Q: The target is 7-carboxy-7-deazaguanine synthase (QueE) from Hyperthermus butylicus: MSRSARRKTSALNTVLRVVEVFASIQGEGPFTGTYSVFVRLAGCNLRCPFCDTRYAWSLEAGKPLGVEELVEEIARYEPSLVVITGGEPLLQRHPLNSLVEGLESLGLRVQLETNGILPAPARDEQLWRVYHVVSPKDVPVRVPGAKLHPSWVDYARATGRAWFKFLVANEQHVREVAEYVAKLGIPRSRVYIMPLTPEKLDMKELLELHSRIASLAVKWRLNFSPRLHLLVQLP

The starting design is a 99-residue minibinder: SEFLRLAKIYQRAAERALRKGDYEKAVYYLYLVAEFALEKGDLELAIEYLEKAAEIAQRANLRELEARVYELLARVYEALGDKEKAEEYRRKAEEIREG

Predicted structure:
């Protein structure tokens, strides 16, 4: 087998379909406020009615980028955190593990955002060592086909590197989240509730919604996630 | 009240979605307004919003959301003591779920 044939086979495994790369702050979850570079991968295995990134649903929405090229682009921003999001990033699992390897070799901290339908990382994956914010869509928002894979709870327990973030609109939703995480054995310290936020709210509406959900977080002894980037008008 | 102001946030969001032709978001936000009405114990108001959501979902061919709206309508009519309407909406939801 020639060296040329082996190189061509390997190159197919090092390409990601990328919708956008941009600098901003992480506005949600445990790393809120961190200077971040966001990498939005194409493709999603859900069609949530409230999704505000529908332009990332199709794999064809992504531009093919080589992993080495992408690592160099990300490094130029000098980020404190690299946030891999999408669509659903785990649909591109194999090249994603290569991206994580490249970013870690530069000492860059990585966080993945996932809907948790696909299994948690195995011990031999590069993704095993990064941080994960898992956003289940089965409870309370009840998106069809959105069942959380049980391996995420095992992964969180084994590694301490996963947190669970839930969209909520009212107290009944928060009650459902509390019951759901208790049944799964997820400790409250790993759970965030976040306002289900329609597009185009004015600042007064944004603050009222944040205030209500934050009060419920205190009442239910759960962590609160803002949508800080909306409050400060960043992408 | 705070509760009413929050429900109006989602109601206005539904109206904006309708104006933009985003019927999926409109139905979803009307469903949330109905959940607020149920939380307040206002079953008649919940029905009003759910019937509007069902009408939009049906005309826009949003089968999954239409079924979800019918399922909640069935629960609301059961709470009202109208077993006939509750069964009717359960059947409508099941028909969609079965294909």
């Amino acid at each position: 087998m020639s060296r040329s044939a082996r190189r061509k086979t390997s190159a197919l495994n090092t390409v990601l379909r990328v919708v956008e790369v941009f600098a901003s702050i992480q506005g949600e979850g445990p790393f809120t406020g961190t200077y971040s570079v966001f990498v939005r991968l194409a493709g999603c295995n859900l069609r949530c009615p409230f999704c505000d990134t529908r332009y990332a649903w199709s794999l064809e929405a992504g531009k093919p980028l080589g992993v080495e090229e992408l690592v160099e682009e990300i490094a130029r921003y000098e980020p404190s955190l690299v946030v891999i999001t999408g669509g659903e990033p785990l649909l591109q699992r194999h090249p994603l593990n290569s991206l994580v390897e490249g970013l870690e070799s530069l000492g860059l901290r990585v966080q993945l955002e996932t809907n948790g339908i696909l299994p948690a990382p195995a011990r031999d994956e590069q993704l095993w060592r990064v941080y994960h914010v898992v956003s289940p869509k089965d409870v309370p928002v009840r998106v069809p086909g959105a069942k959380l894979h049980p391996s995420w709870v095992d992964y969180a327990r084994a590694t301490g590197r996963a947190w669970f973030k839930f969209l909520v609109a009212n107290e009944q939703h928060v009650r459902e989240v509390a019951e759901y995480v208790a049944k799964l054995g997820i400790p409250r310290s790993r759970v965030y509730i976040m306002p289900l936020t329609p597009e185009k709210l004015d600042m007064k509406e944004l603050l009222e919604l944040h205030s209500r959900i934050a009060s419920l977080a205190v009442k239910w002894r759960l962590n609160f996630s803002p949508r800080l980037h909306l409050l400060v008008q960043l992408p | 009240s705070e509760f009413l102001r929050l429900a109006k946030i989602y109601q206005r969001a539904a109206e904006r979605a309708l104006r933009k032709g985003d019927y999926e978001k409109a139905v979803y936000y009307l469903y949330l307004v109905a959940e607020f009405a149920l939380e307040k114990g206002d079953l008649e108001l919940a029905i009003e919003y759910l019937e509007k959501a069902a009408e939009i979902a049906q005309r826009a061919n949003l089968r999954e959301l239409e079924a979800r709206v019918y399922e909640l309508l069935a629960r609301v009519y059961e709470a009202l003591g109208d077993k006939e309407k509750a069964e009717e909406y359960r059947r409508k939801a099941e028909e969609i779920r079965e294909g």

Where do they meet?

A: All structures and binding changes here are computed predictions, not observations. Binder helix 1 lies along target P198, E199, L201 and the helix spanning E205 to R212. Binder helix 2 covers target P49, F50, A169, N170 and L196, and helix 4 reaches the target loop around R142. Each step makes swaps in the best binder so far, the parent sequence.

Q: Does V27->I + F36->L + L38->E improve binding, or is it a liability?

A: Neither; it's predicted to be neutral, so the parent sequence stays. Leucine at 36 rests against target N170 as phenylalanine does, suggesting that the ring is dispensable. Positions 27 and 38, also in helix 2, make no lasting target contact before or after.

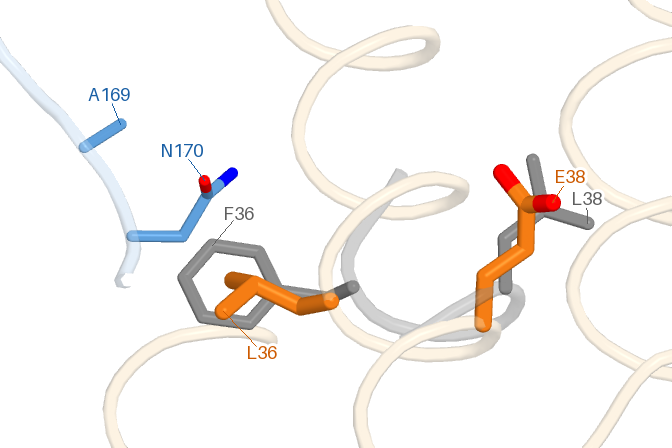
F36->L and L38->E with target A169 and N170, showing old side chains in gray, new ones in orange and target residues in blue. In every panel, a dashed line is a polar contact in that particular model; the discussion ignores those that don't recur across predictions.

Q: Does R16->A + F36->L push affinity up or down?

A: Neither direction, the predictions suggest, and neither swap is kept. Alanine removes a hydrogen bond from helix 1 to the backbone of target E199, while L36 only grazes target A169 and N170. That hydrogen bond may contribute little.

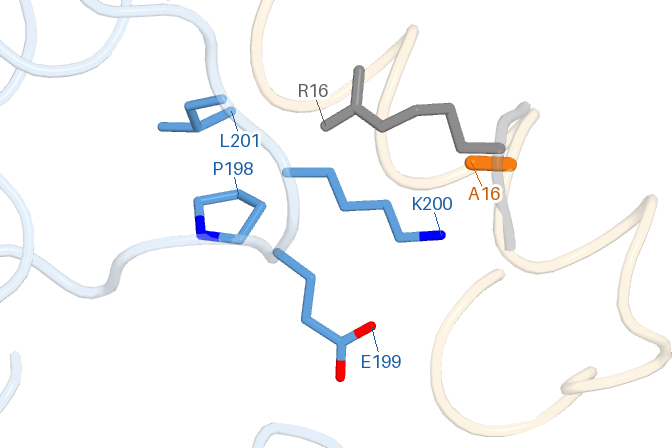
R16->A with target P198, E199, K200 and L201.

Q: How does binding shift, if at all, with F36->M?

A: Predicted binding shifts upward, and this becomes the parent sequence. Methionine keeps the contact with target N170. Elsewhere, binder E2 gains a salt bridge to target R212, and binder K25 a hydrogen bond to the backbone of target C51. A flexible side chain may let the helices settle better than a rigid ring does.

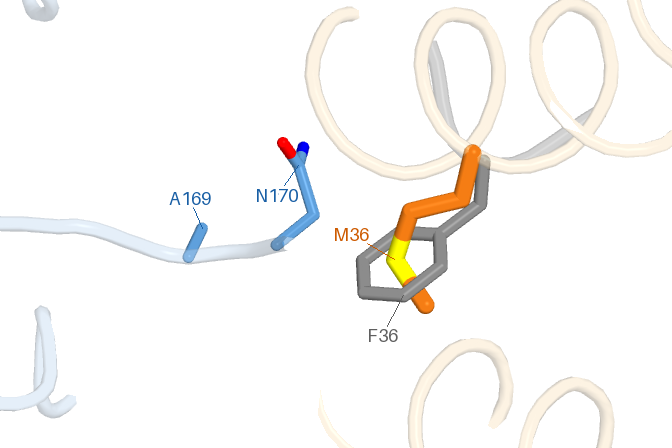
F36->M with target A169 and N170.

Q: Is M36->L + E71->Q an improvement or a liability?

A: A slight liability in the model, so it is dropped. Leucine only brushes target A169 and N170, and binder K25 loses its bond to target C51. Position 71, in helix 4, has no stable target contact either way, so looser packing at 36 is a possible cause.

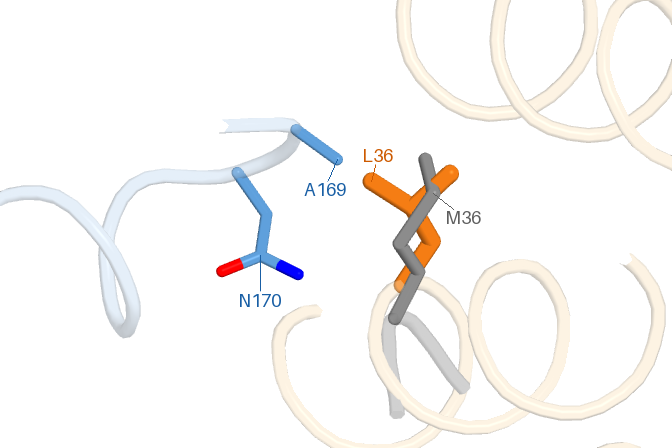
M36->L with target A169 and N170.

Q: Which way does K20->E + M36->L move affinity?

A: Neither way, as computed, and the parent sequence stands. Reversing the charge at 20 in helix 1 trades a salt bridge with target E199 for one with target K200, so this loop offers a partner for either sign. L36 again sits loosely by target N170.

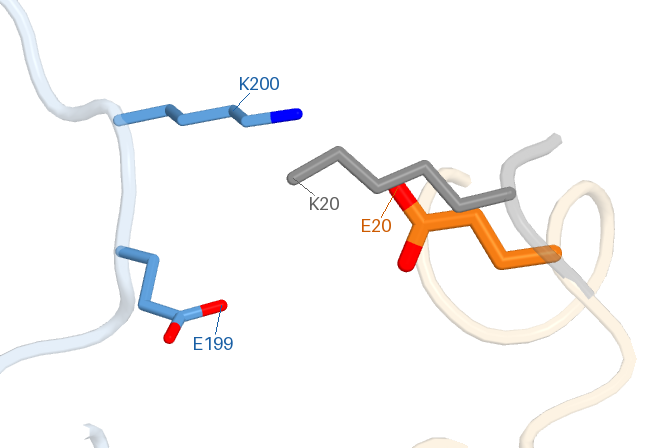
K20->E with target E199 and K200.

Q: Does binding shift with E2->D + M36->L?

A: It is predicted to shift slightly downward, and the pair is discarded. Aspartate, shorter than glutamate, hardly reaches target R212 and loses the salt bridge, while L36 maintains contact with target N170. Reach at the start of helix 1 may matter, though this step doesn't isolate it.

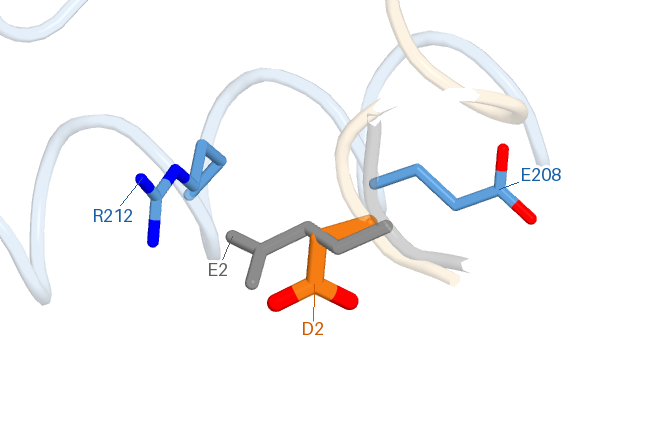
E2->D with target E208 and R212.

Q: Does M36->L + R75->L help binding or hurt it?

A: It hurts predicted binding, so the parent sequence is unchanged. L36 still meets target N170, and position 75 in helix 4 has no lasting target contact in either form. Binder E2 loses its salt bridge to target R212 and binder L6 leaves target L209 and R212, although binder F3 moves against R212. The swapped residues' own contacts don't explain this.

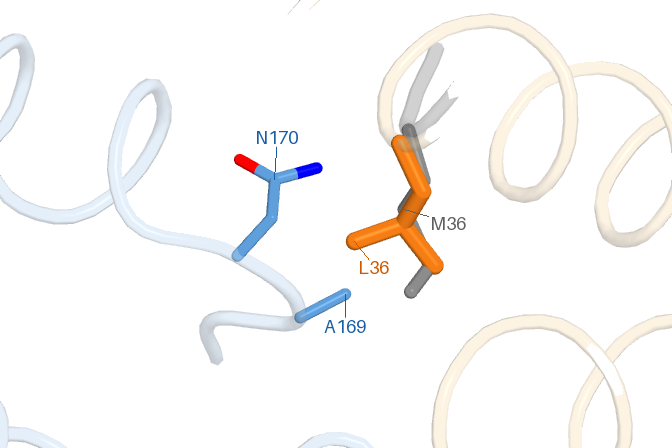
M36->L with target A169 and N170.

Q: Does M36->L + E71->D send affinity up or down?

A: Neither, by prediction, and the pair isn't kept. L36 skims target A169 and N170, and position 71 stays out of the interface. The contact changes match those of M36->L + E71->Q, so they don't account for the small difference between these steps.

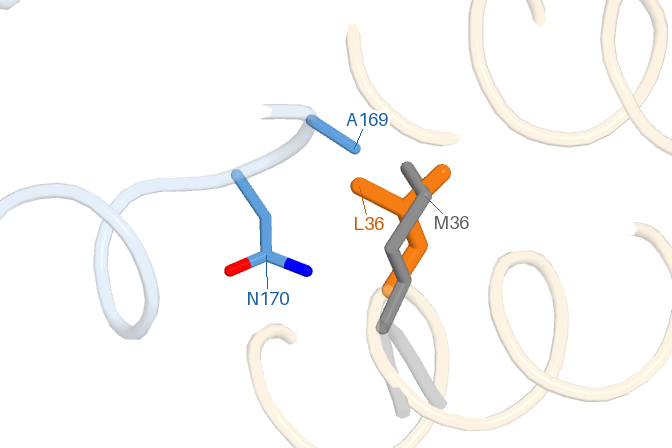
M36->L with target A169 and N170.

Q: How does binding respond to L32->I + M36->L?

A: Modelled binding shifts slightly upward, and both swaps enter the parent sequence. Isoleucine covers target A169 and L196 as leucine does, and L36 holds the contact with target N170. Nearby, binder E35 gains a hydrogen bond to target N170 and packing against target H173. The reshaped side chains may seat this part of helix 2 a little better, but neither swap can take sole credit.

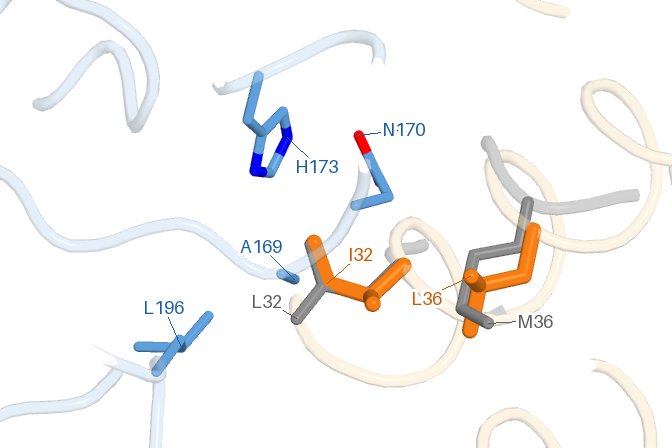
L32->I and M36->L with target A169, N170, H173 and L196.

Q: Does R16->E + E24->F + Y28->M + R68->E improve binding, or is it a liability?

A: It's a predicted liability, and is set aside. Binder E16 lacks arginine's bond to the backbone of target E199. In helix 2, F24 and M28 both reach target V141, but M28 gives up target P49. In helix 4, E68 forms a salt bridge with target R142 but loses the backbone bond to target V141. Helix 1 also loses contacts with target L201, L209 and R212. The losses seem to outweigh the gains, with no single swap clearly responsible.

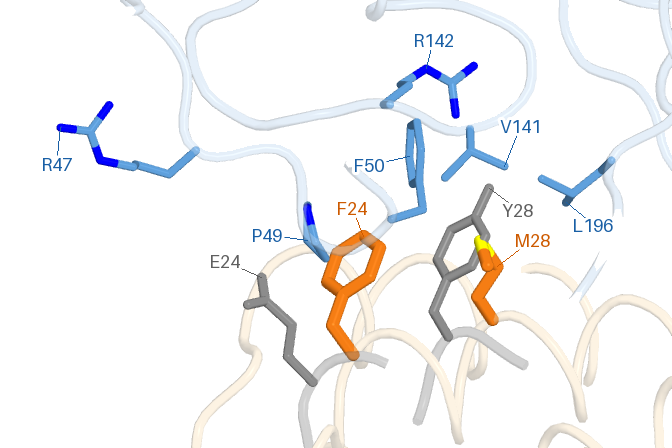
Y28->M and E24->F with target P49, F50, V141, R142 and L196.

Q: Is affinity pushed up or down by I32->L + E78->R?

A: Slightly down in the model, so the parent sequence stays. Either residue at 32 touches target A169 and L196, and position 78 in helix 4 remains outside the interface. Binder I9 loses touch with target E208, but the contacts offer no clear cause.

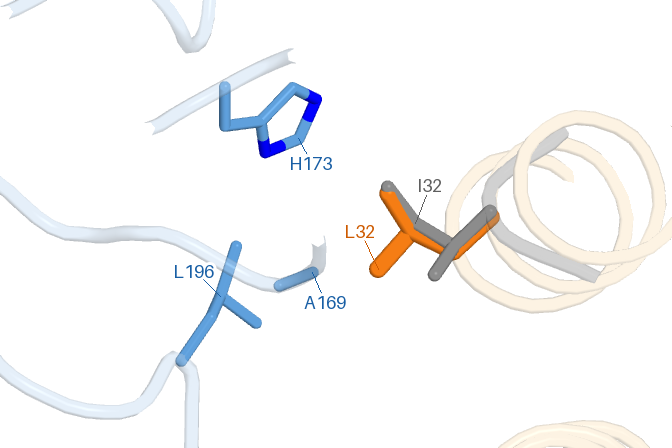
I32->L with target A169, H173 and L196.

Q: What shift, if any, comes with Y29->F + I32->L?

A: A downward shift in predicted binding, and neither swap is retained. F29 in helix 2 still lies against target P198, and L32 against target A169 and L196. Binder E2 loses its salt bridge to target R212, and binder E35 its packing against target H173. Phenylalanine lacks tyrosine's hydroxyl, which may be useful beside this polar loop, though it makes no steady hydrogen bond to the target in the parent sequence.

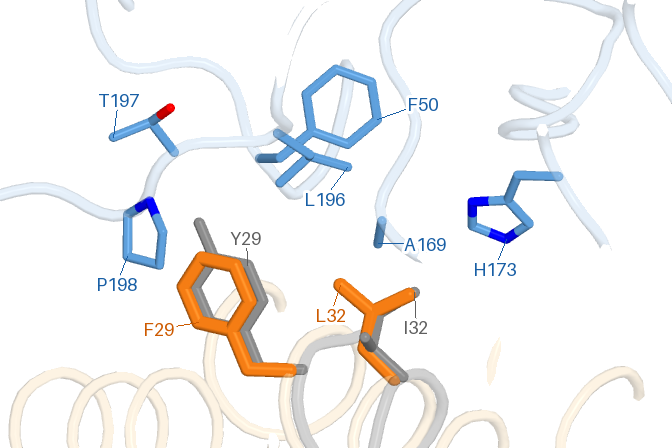
I32->L and Y29->F with target A169, L196 and P198.

Q: Is K20->R + E24->D + I32->L + R68->L + E71->D a benefit or a liability?

A: It improves predicted binding and becomes the parent sequence. Binder D24 keeps the contact with target P49 and forms a salt bridge with target R54, while binder D22 loses its own. L68 still rests against target R142, giving up the backbone bond to target V141 but no longer placing two positive charges together. Binder L65 also gains contact with target P49. Contacts at 20, 32 and 71 hardly change, so 24 and 68 are the likelier contributors, though neither is isolated.

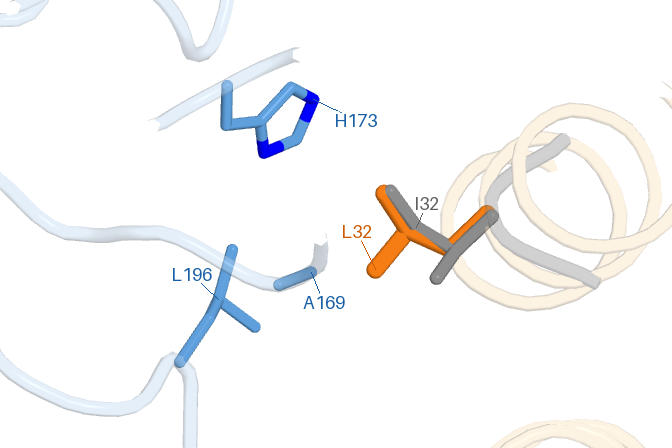
I32->L with target A169, H173 and L196.

Q: Does K8->E + E15->K + R20->K raise or lower affinity?

A: Neither, going by the predictions, so the parent sequence stands. Positions 8 and 15 in helix 1 have no lasting target contact. K20 forms a salt bridge with target E199, which R20 only grazes, but binder E2 and D24 lose packing against target R212 and P49, respectively. These changes may cancel, or the bridge may be worth little.

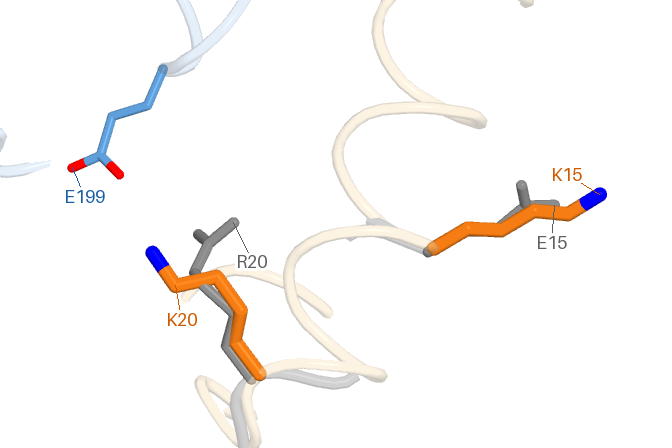
R20->K and E15->K with target E199.

Q: Which design comes out best overall?

A: The one carrying K20->R + E24->D + F36->L + R68->L + E71->D relative to the start. It is predicted to bind far better than the starting design, with a confidently modelled interface.

Its sequence is: SEFLRLAKIYQRAAERALRRGDYDKAVYYLYLVAELALEKGDLELAIEYLEKAAEIAQRANLRELEALVYDLLARVYEALGDKEKAEEYRRKAEEIREG

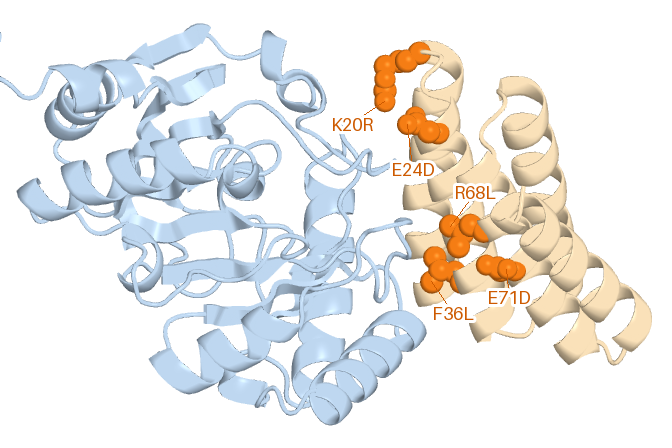
The final complex, with the target in pale blue, the binder in pale orange and side chains that differ from the start as orange spheres.

Q: What does this target want from a binder?

A: The predictions favor a nonpolar and aromatic center. Binder L6, I9, Y10 and A13 together cover target A169, P198, L201 and L209, although no swap probes them. Binder Y28 lies against target P49 and F50, and Y29 against target P198, with a hydrogen bond to target E199 in the final design. Position 32 takes leucine or isoleucine against target A169 and L196. At 36, beside target N170, methionine outperforms phenylalanine, and leucine serves in combination with other swaps.

Around that center, they favor matched polar groups: binder E2 with target R212, binder R5 and R12 with target E208 and E205, binder D24 with target R54, and binder E35 with target N170 and H173. An uncharged leucine at 68 appears to suit target R142, while position 20 seems to tolerate either charge.

They argue against shortening binder E2, replacing Y28 or Y29, or putting leucine at 75, though each caution comes from a step with more than one swap.